Student: The target is the flagellar protein FliJ from Alphaproteobacteria.

Target sequence: MAKSLHTLIRLHQHRVDEKRRELGGMLAVVSDLERQAAALEDKIIKEQCIAKSSPDLAGILYGNFAAHSILRREQFAAAIREMEEKLVIAQGEIREEYRGLKGFELTQEARDLAVSLEQSRSEQAVLDEIGMNAHLQKKIKETL

Starting minibinder: MSKKEKKKEKYDKIVDKIWKKYLKARKKVKKTGDKSEAKKLLEEAKPVLKEVEAEGDPEFEKFVLQLMMIIRLLKRLI

Modelled complex:
Amino acid sequence: MAKSLHTLIRLHQHRVDEKRRELGGMLAVVSDLERQAAALEDKIIKEQCIAKSSPDLAGILYGNFAAHSILRREQFAAAIREMEEKLVIAQGEIREEYRGLKGFELTQEARDLAVSLEQSRSEQAVLDEIGMNAHLQKKIKETL
Amino acid sequence: MSKKEKKKEKYDKIVDKIWKKYLKARKKVKKTGDKSEAKKLLEEAKPVLKEVEAEGDPEFEKFVLQLMMIIRLLKRLI
């Protein structure tokens, strides 16, 4: 019974650590997507400036660039939104797992205290019995 | 209970409260576009992160990570 609870605590501690590492990985992915999205926005600004100062052929090439860039911007935004939903789920899972772990730890602490108190009561009962026997022996001697 | 275990319980309760407030703020932004609760919570969470980071204790790093994640998510709402 105590072995079973120790095993559950250790298993859930491992699961919390696993989920924490996954959360860190997800944060790294989101950071990379945000860097790429920022780089795209900078490139769009630069190409707009070039297109304005060079009509003719540059205008045609900018049109193709602009259409592609709008699709890319939407792709980054969608990917970031998807990762944000996964982050919310992952954080919720970590909080639930940690709450369960704390529950097991509190149960074990209560169990250990109950065992310790029962041992103390048993030891006191033995000591009380020893004292009563010694008192009884003394009384028998006095009456002889 | 040790001083360290009392602080751990304190930070766990604070992070849990901030997480629950985040879920409410997110729902409100999605439903009505109202960002006021998200902005308010962001200003509440920043000093908590600074406090936990100042502890410098590896056992509190889990709270730092969780607070950094919540702050990131809040900034995305705003």
């Amino acid at each position: 019974m105590a072995k079973s609870l120790h095993t559950l605590i250790r298993l859930h501690q491992h699961r919390v650590d696993e989920k924490r590492r996954e959360l860190g990985g997800m944060l790294a992915v989101v950071s990379d997507l945000e860097r790429q999205a920022a780089a795209l926005e900078d490139k769009i600004i630069k190409e707009q400036c070039i297109a304005k100062s060079s009509p003719d052929l540059a205008g045609i090439l900018y049109g193709n660039f602009a259409a592609h860039s709008i699709l890319r911007r939407e792709q980054f935004a969608a990917a970031i939104r998807e990762m944000e939903e996964k982050l919310v789920i992952a954080q919720g899972e970590i909080r639930e797992e940690y709450r369960g772990l704390k529950g097991f730890e509190l149960t074990q602490e209560a169990r250990d205290l109950a065992v310790s108190l029962e041992q103390s009561r048993s030891e006191q009962a033995v000591l009380d019995e020893i004292g009563m026997n010694a008192h009884l022996q003394k009384k028998i001697k006095e009456t002889l | 209970m040790s001083k360290k275990e009392k602080k751990k319980e304190k930070y766990d309760k604070i992070v849990d409260k901030i997480w629950k407030k985040y879920l409410k703020a997110r729902k409100k932004v999605k439903k009505t576009g109202d960002k006021s609760e998200a902005k308010k919570l962001l200003e509440e969470a920043k000093p908590v992160l600074k406090e936990v980071e100042a502890e410098g204790d590896p056992e509190f790093e889990k709270f730092v990570l969780q607070l950094m994640m919540i702050i990131r998510l809040l900034k995305r709402l705003i």

Tutor: Every structure and outcome here is a computed prediction, with no binding measurement behind it.

Student: What does V15N do in the binder's first helix?

Tutor: The starting design has no reliable placement on FliJ, so Val15 has no assignable partners. The mutant comes out behind in the prediction and is not placed reliably either. Asparagine's poor fit to helices may contribute.

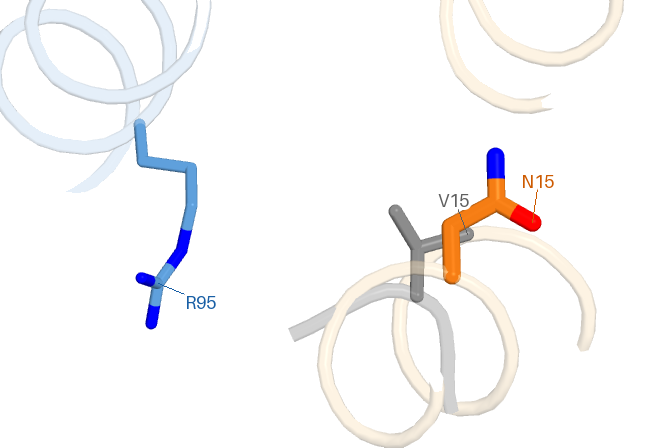
V15N near target Arg95, with the old side chain gray, the new one orange and target residues blue. Each close-up shows one of several predicted models, with close polar atoms joined by dashes; some don't hold up in repeat predictions, and the text doesn't count them.

Student: And D12L, in the same helix?

Tutor: Asp12's partners are likewise unknown. Trading its negative charge for leucine is expected to reduce affinity. The binding mode stays uncertain, so contacts cannot say why.

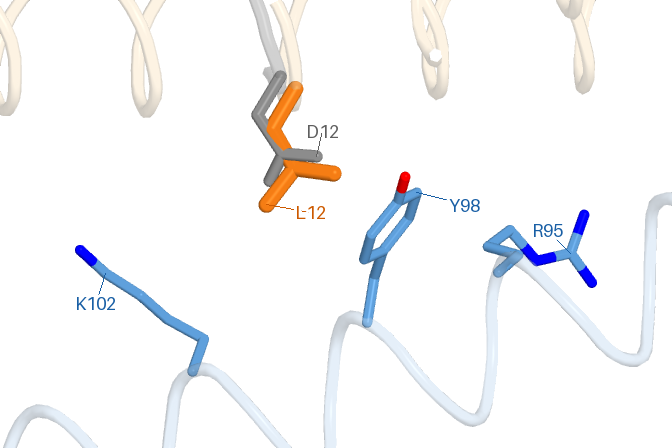
D12L with target Arg95, Tyr98 and Lys102.

Student: What about R76K, in the third helix?

Tutor: Arg76 has no dependable contacts in the starting model. The replacement is predicted to impair binding even though it keeps the positive charge, and no settled complex emerges to explain this.

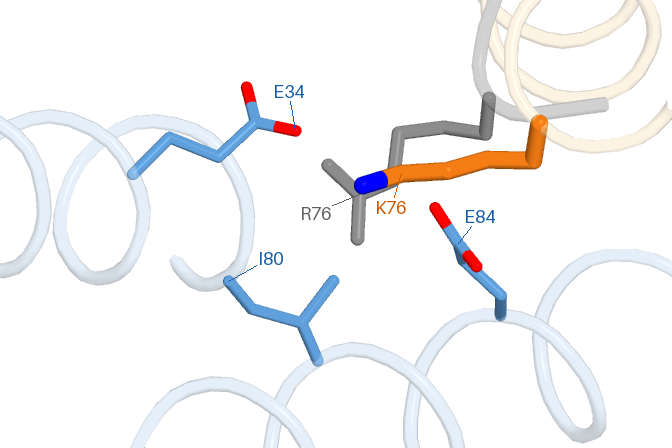
R76K with target Glu34, Ile80 and Glu84.

Student: How does Q66S fare?

Tutor: What Gln66, also in the third helix, touches is unresolved. The serine mutant is expected to be a weaker binder. Its position is unresolved too, so blaming serine's shorter reach would be a guess.

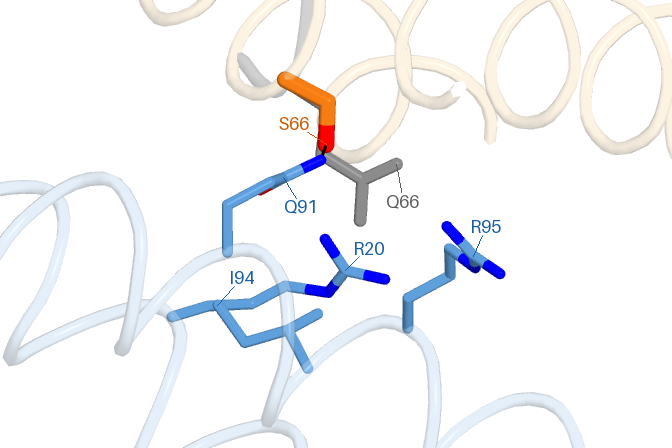
Q66S with target Arg20, Gln91, Ile94 and Arg95.

Student: And D16E, which lengthens an acidic side chain by one carbon?

Tutor: Asp16, in the first helix, has no trustworthy contacts to compare. This mutant falls behind the starting design in the prediction, again without a clear structural reason.

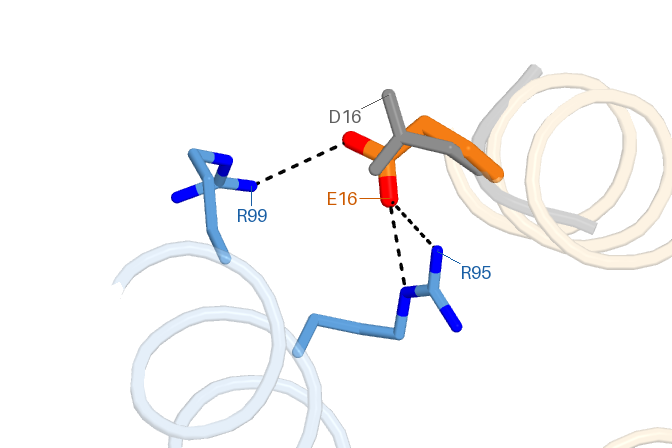
D16E with target Arg95 and Arg99.

Student: What happens with K62L?

Tutor: Lys62 sits in the third helix of the still unchanged starting design, with no defined partners. The replacement is predicted to improve binding greatly. The binder now takes a definite position, with Leu62 against target Arg20, Ile94 and Tyr98. Leucine probably suits the nonpolar surfaces of these side chains, whereas lysine would bring a positive charge close to Arg20. This mutant becomes the working design.

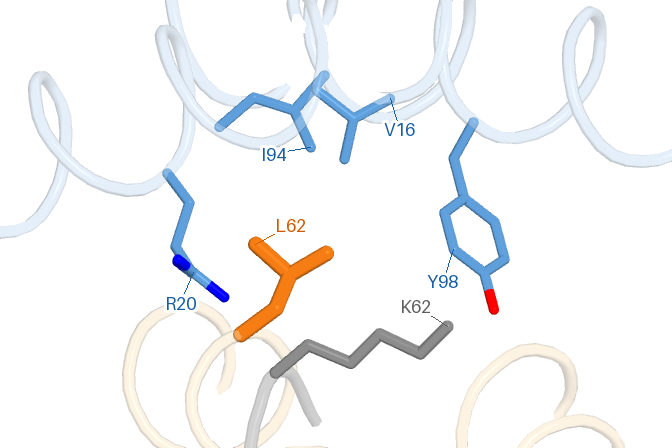
K62L with target Val16, Arg20, Ile94 and Tyr98.

Student: On that background, what does M69F do?

Tutor: Met69, in the third helix, rests against target Leu27, Leu87 and Gln91. Phenylalanine is expected to reduce affinity. It keeps those neighbors and adds target Val88, but the rigid ring may be too bulky here. Touching more of the target need not mean fitting it better.

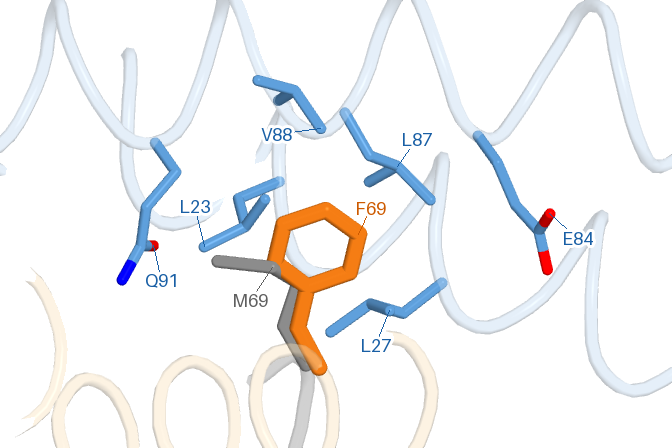
M69F with target Leu23, Leu27, Glu84, Leu87, Val88 and Gln91.

Student: What about W19K?

Tutor: Trp19 reaches from the first helix to target Val88, Gln91 and Arg95. The mutant comes out far behind in the prediction and loses its defined placement. Lysine presumably cannot cover the surface that the broad ring does, and its charge may repel Arg95.

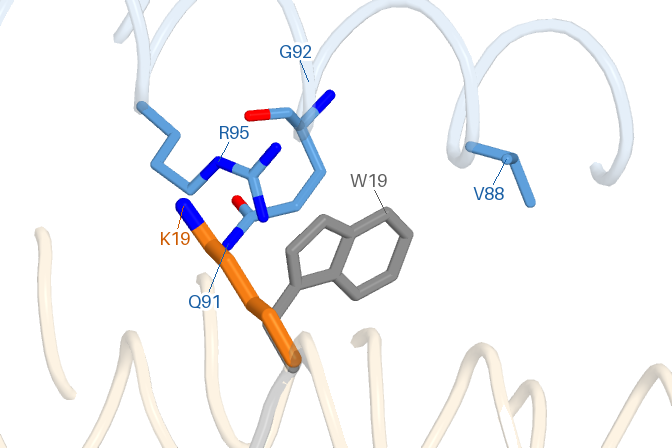
W19K laid onto the earlier design's pose, with target Val88, Gln91, Gly92 and Arg95.

Student: And L23F, one turn further along?

Tutor: The binder's Leu23 makes no consistent contact with FliJ. The replacement is predicted to impair binding severely, and the complex becomes uncertain. Interface contacts do not explain this; perhaps the larger ring disturbs the binder's own packing.

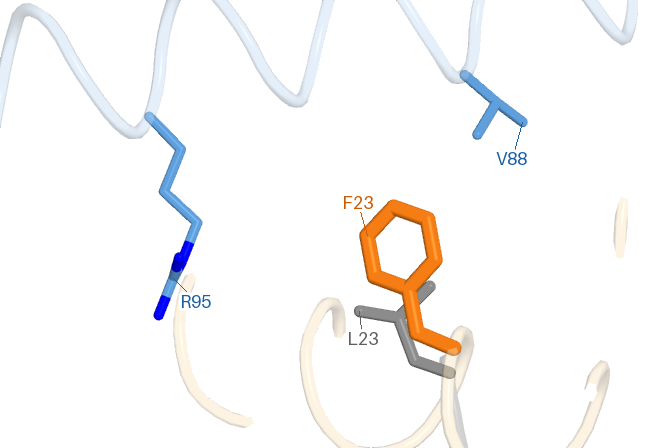
The binder's L23F with target Val88 and Arg95.

Student: How does L65K compare with the working design?

Tutor: Leu65, in the third helix, lies against target Gly24 and Leu27. The lysine mutant is expected to be a much weaker binder, and no reliable docking remains. Glycine leaves a shallow hollow beside Leu27, which probably accepts a nonpolar side chain but offers nothing to offset a buried charge.

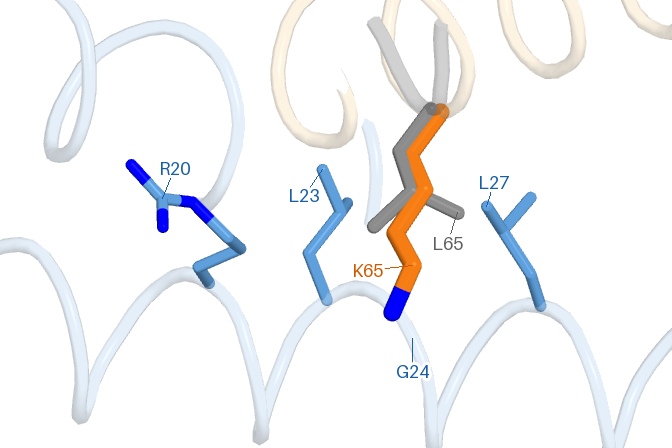
L65K with target Arg20, Leu23, Gly24 and Leu27.

Student: What does L73K do, further along that helix?

Tutor: Leu73 touches target Glu84 and Val88. Lysine is expected to reduce affinity sharply, leaving the binder without a settled position. A nearby glutamate evidently does not guarantee a welcome for positive charge. The long, charged side chain may fit poorly between the target and the binder's own Arg72 and Arg76.

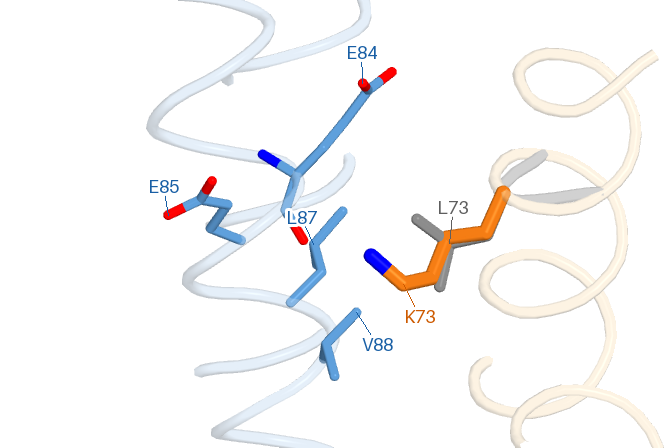
L73K laid onto the earlier design's pose, with target Glu84, Glu85, Leu87 and Val88.

Student: Returning to position 62, what about L62Q?

Tutor: Leu62 contacts target Arg20, Ile94 and Tyr98. The mutant comes out behind in the prediction. Gln62 keeps only Tyr98, and the binder's Leu65 loses target Leu27, although its Val15 gains target Arg95 and its Gln66 gains target Ile94. Together with lysine, this suggests that position 62 prefers a nonpolar side chain. Leucine stays.

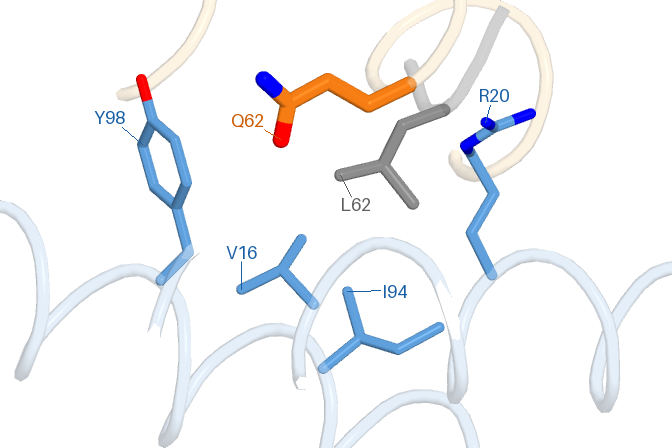
L62Q with target Val16, Arg20, Ile94 and Tyr98.

Student: And M69A?

Tutor: Met69 still lies against target Leu27, Leu87 and Gln91. Alanine is expected to enhance affinity greatly. Ala69 touches only Leu27, and the binder's Gln66 loses a hydrogen bond to target Gln91. Elsewhere, however, binder Val15, Trp19 and Glu61 gain packing with target Arg95, Gly92 and Arg20, respectively. A small side chain probably lets both helices settle more closely, which also fits the phenylalanine result. The working design now carries K62L and M69A.

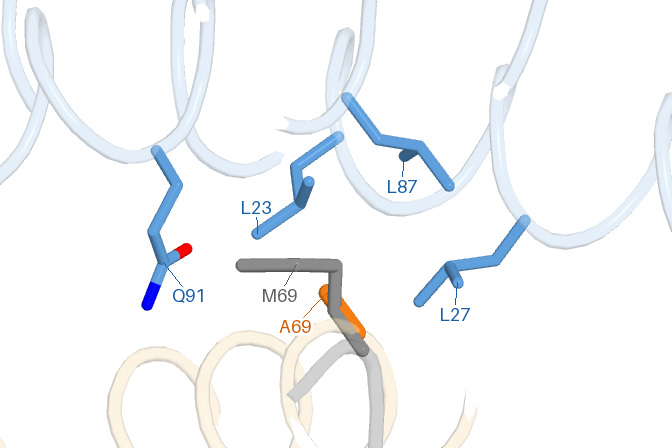
M69A with target Leu23, Leu27, Leu87 and Gln91.

Student: What does L65I do to that design?

Tutor: Leu65 now meets target Arg20, Leu23, Gly24 and Leu27. Predicted binding is about the same with isoleucine, so leucine is kept. Ile65 holds only Leu23 and Gly24, while binder Ala69 gains target Leu23, binder Leu62 trades target Ile94 for Val16, and binder Gln66 alters its hydrogen bonding to target Gln91. These shifts may compensate, allowing a different nonpolar shape.

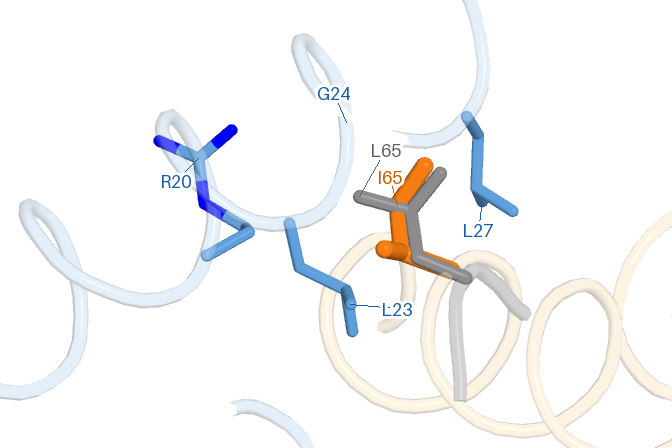
L65I with target Arg20, Leu23, Gly24 and Leu27.

Student: How about R26Y, in the first helix?

Tutor: Arg26 forms a salt bridge with target Glu85 and leans on target Val88. The mutant comes out level in the prediction and is not carried forward. Tyr26 has no lasting target contact, and binder Gln66 swaps a backbone hydrogen bond with target Gln91 for another hydrogen bond to it. The salt bridge seems dispensable, perhaps because water competes for those charges.

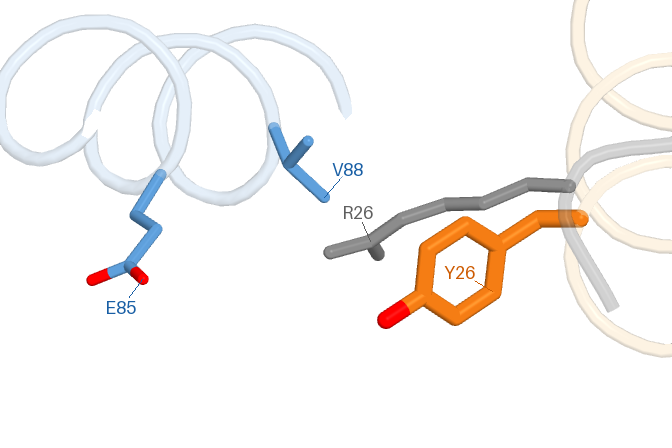
R26Y with target Glu85 and Val88.

Student: What happens with L73R?

Tutor: In the working design, Leu73 sits against target Glu84, Leu87 and Val88. Arginine is predicted to impair binding greatly, and the binder can no longer be placed with confidence. As with lysine, a long, positive side chain seems ill suited to this partly nonpolar patch.

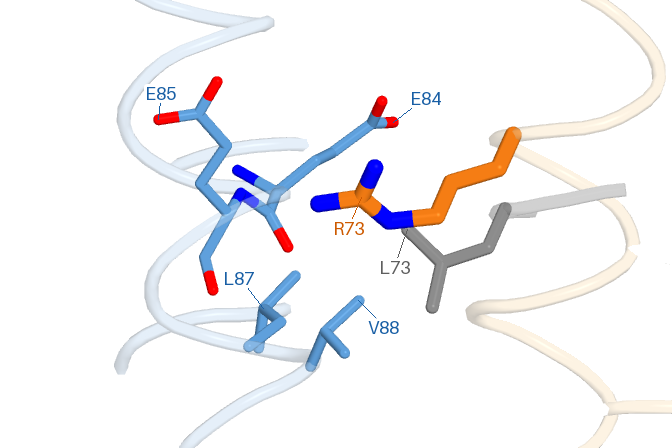
L73R with target Glu84, Glu85, Leu87 and Val88.

Student: And K8V?

Tutor: Lys8, early in the first helix, only grazes target Tyr98. Expected affinity is essentially unchanged, so lysine remains. Valine brushes the same ring just as lightly, suggesting that this position is too peripheral to matter much.

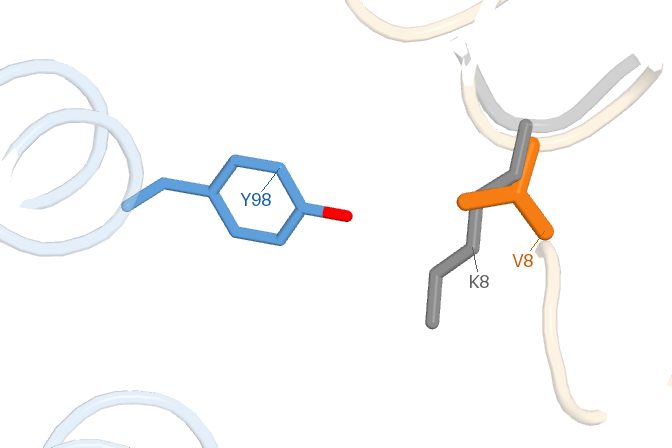
K8V with target Tyr98.

Student: What about L73N?

Tutor: Leu73's partners are again target Glu84, Leu87 and Val88. The mutant is expected to bind about as well as the working design, which stays as it is. Asn73 keeps only Glu84. Binder Ala69 gains target Gln91, binder Gln66 loses its packing and backbone hydrogen bond there, and binder Val15 loses target Arg95. The contacts do not explain the tolerance, but it suggests that lysine and arginine suffer from their charge or length more than from the loss of leucine.

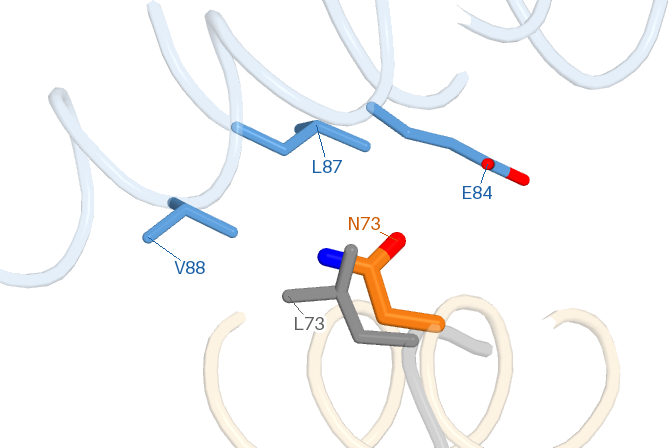
L73N with target Glu84, Leu87 and Val88.

Student: Which design is best overall?

Tutor: The one with K62L and M69A, which comes out far ahead of the start in the prediction and has a confidently modelled interface.

Its sequence: MSKKEKKKEKYDKIVDKIWKKYLKARKKVKKTGDKSEAKKLLEEAKPVLKEVEAEGDPEFELFVLQLMAIIRLLKRLI

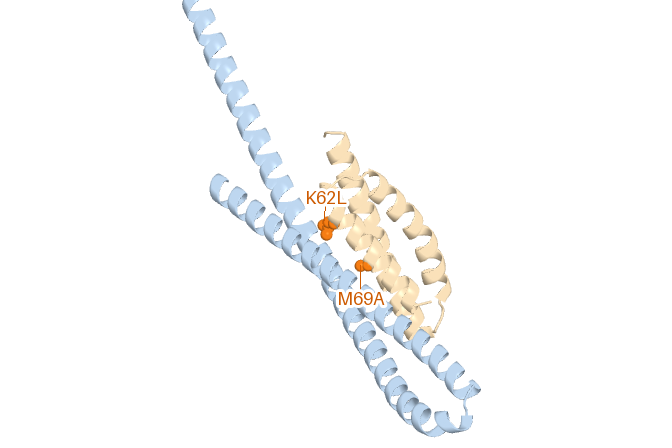
The final complex, with the target pale blue, the binder pale orange and the side chains changed by K62L and M69A as orange spheres.

Student: So what does this target want from a binder?

Tutor: The predictions favor a close-fitting, nonpolar strip along the binder's third helix. That means leucine at 62 against target Arg20, Ile94 and Tyr98, leucine or isoleucine at 65 over target Gly24, and a small alanine at 69 beside target Leu27. At 73, uncharged leucine and asparagine both serve. From the first helix, the predictions favor Trp19 spread across target Val88, Gln91, Gly92 and Arg95.

Polar contacts surround this strip in the final model. Binder Asp12 and Asp16 pair with target Arg95, which binder Val15 also touches. Binder Gln66 hydrogen-bonds to target Gln91 and Arg95, and binder Arg76 pairs with target Glu34 and Glu84. The predictions favor keeping these, though their replacements are compared only in the poorly placed starting design. Binder Glu61 and Arg72 add untested salt bridges to target Arg20 and Glu34, while binder positions 8 and 26 look more forgiving.

The predictions argue against lysine at binder positions 19, 62, 65 and 73, arginine at 73, glutamine at 62, and phenylalanine at 23 or 69. They favor side chains sized to let the whole binding face fit, even when one residue touches less of the target as a result.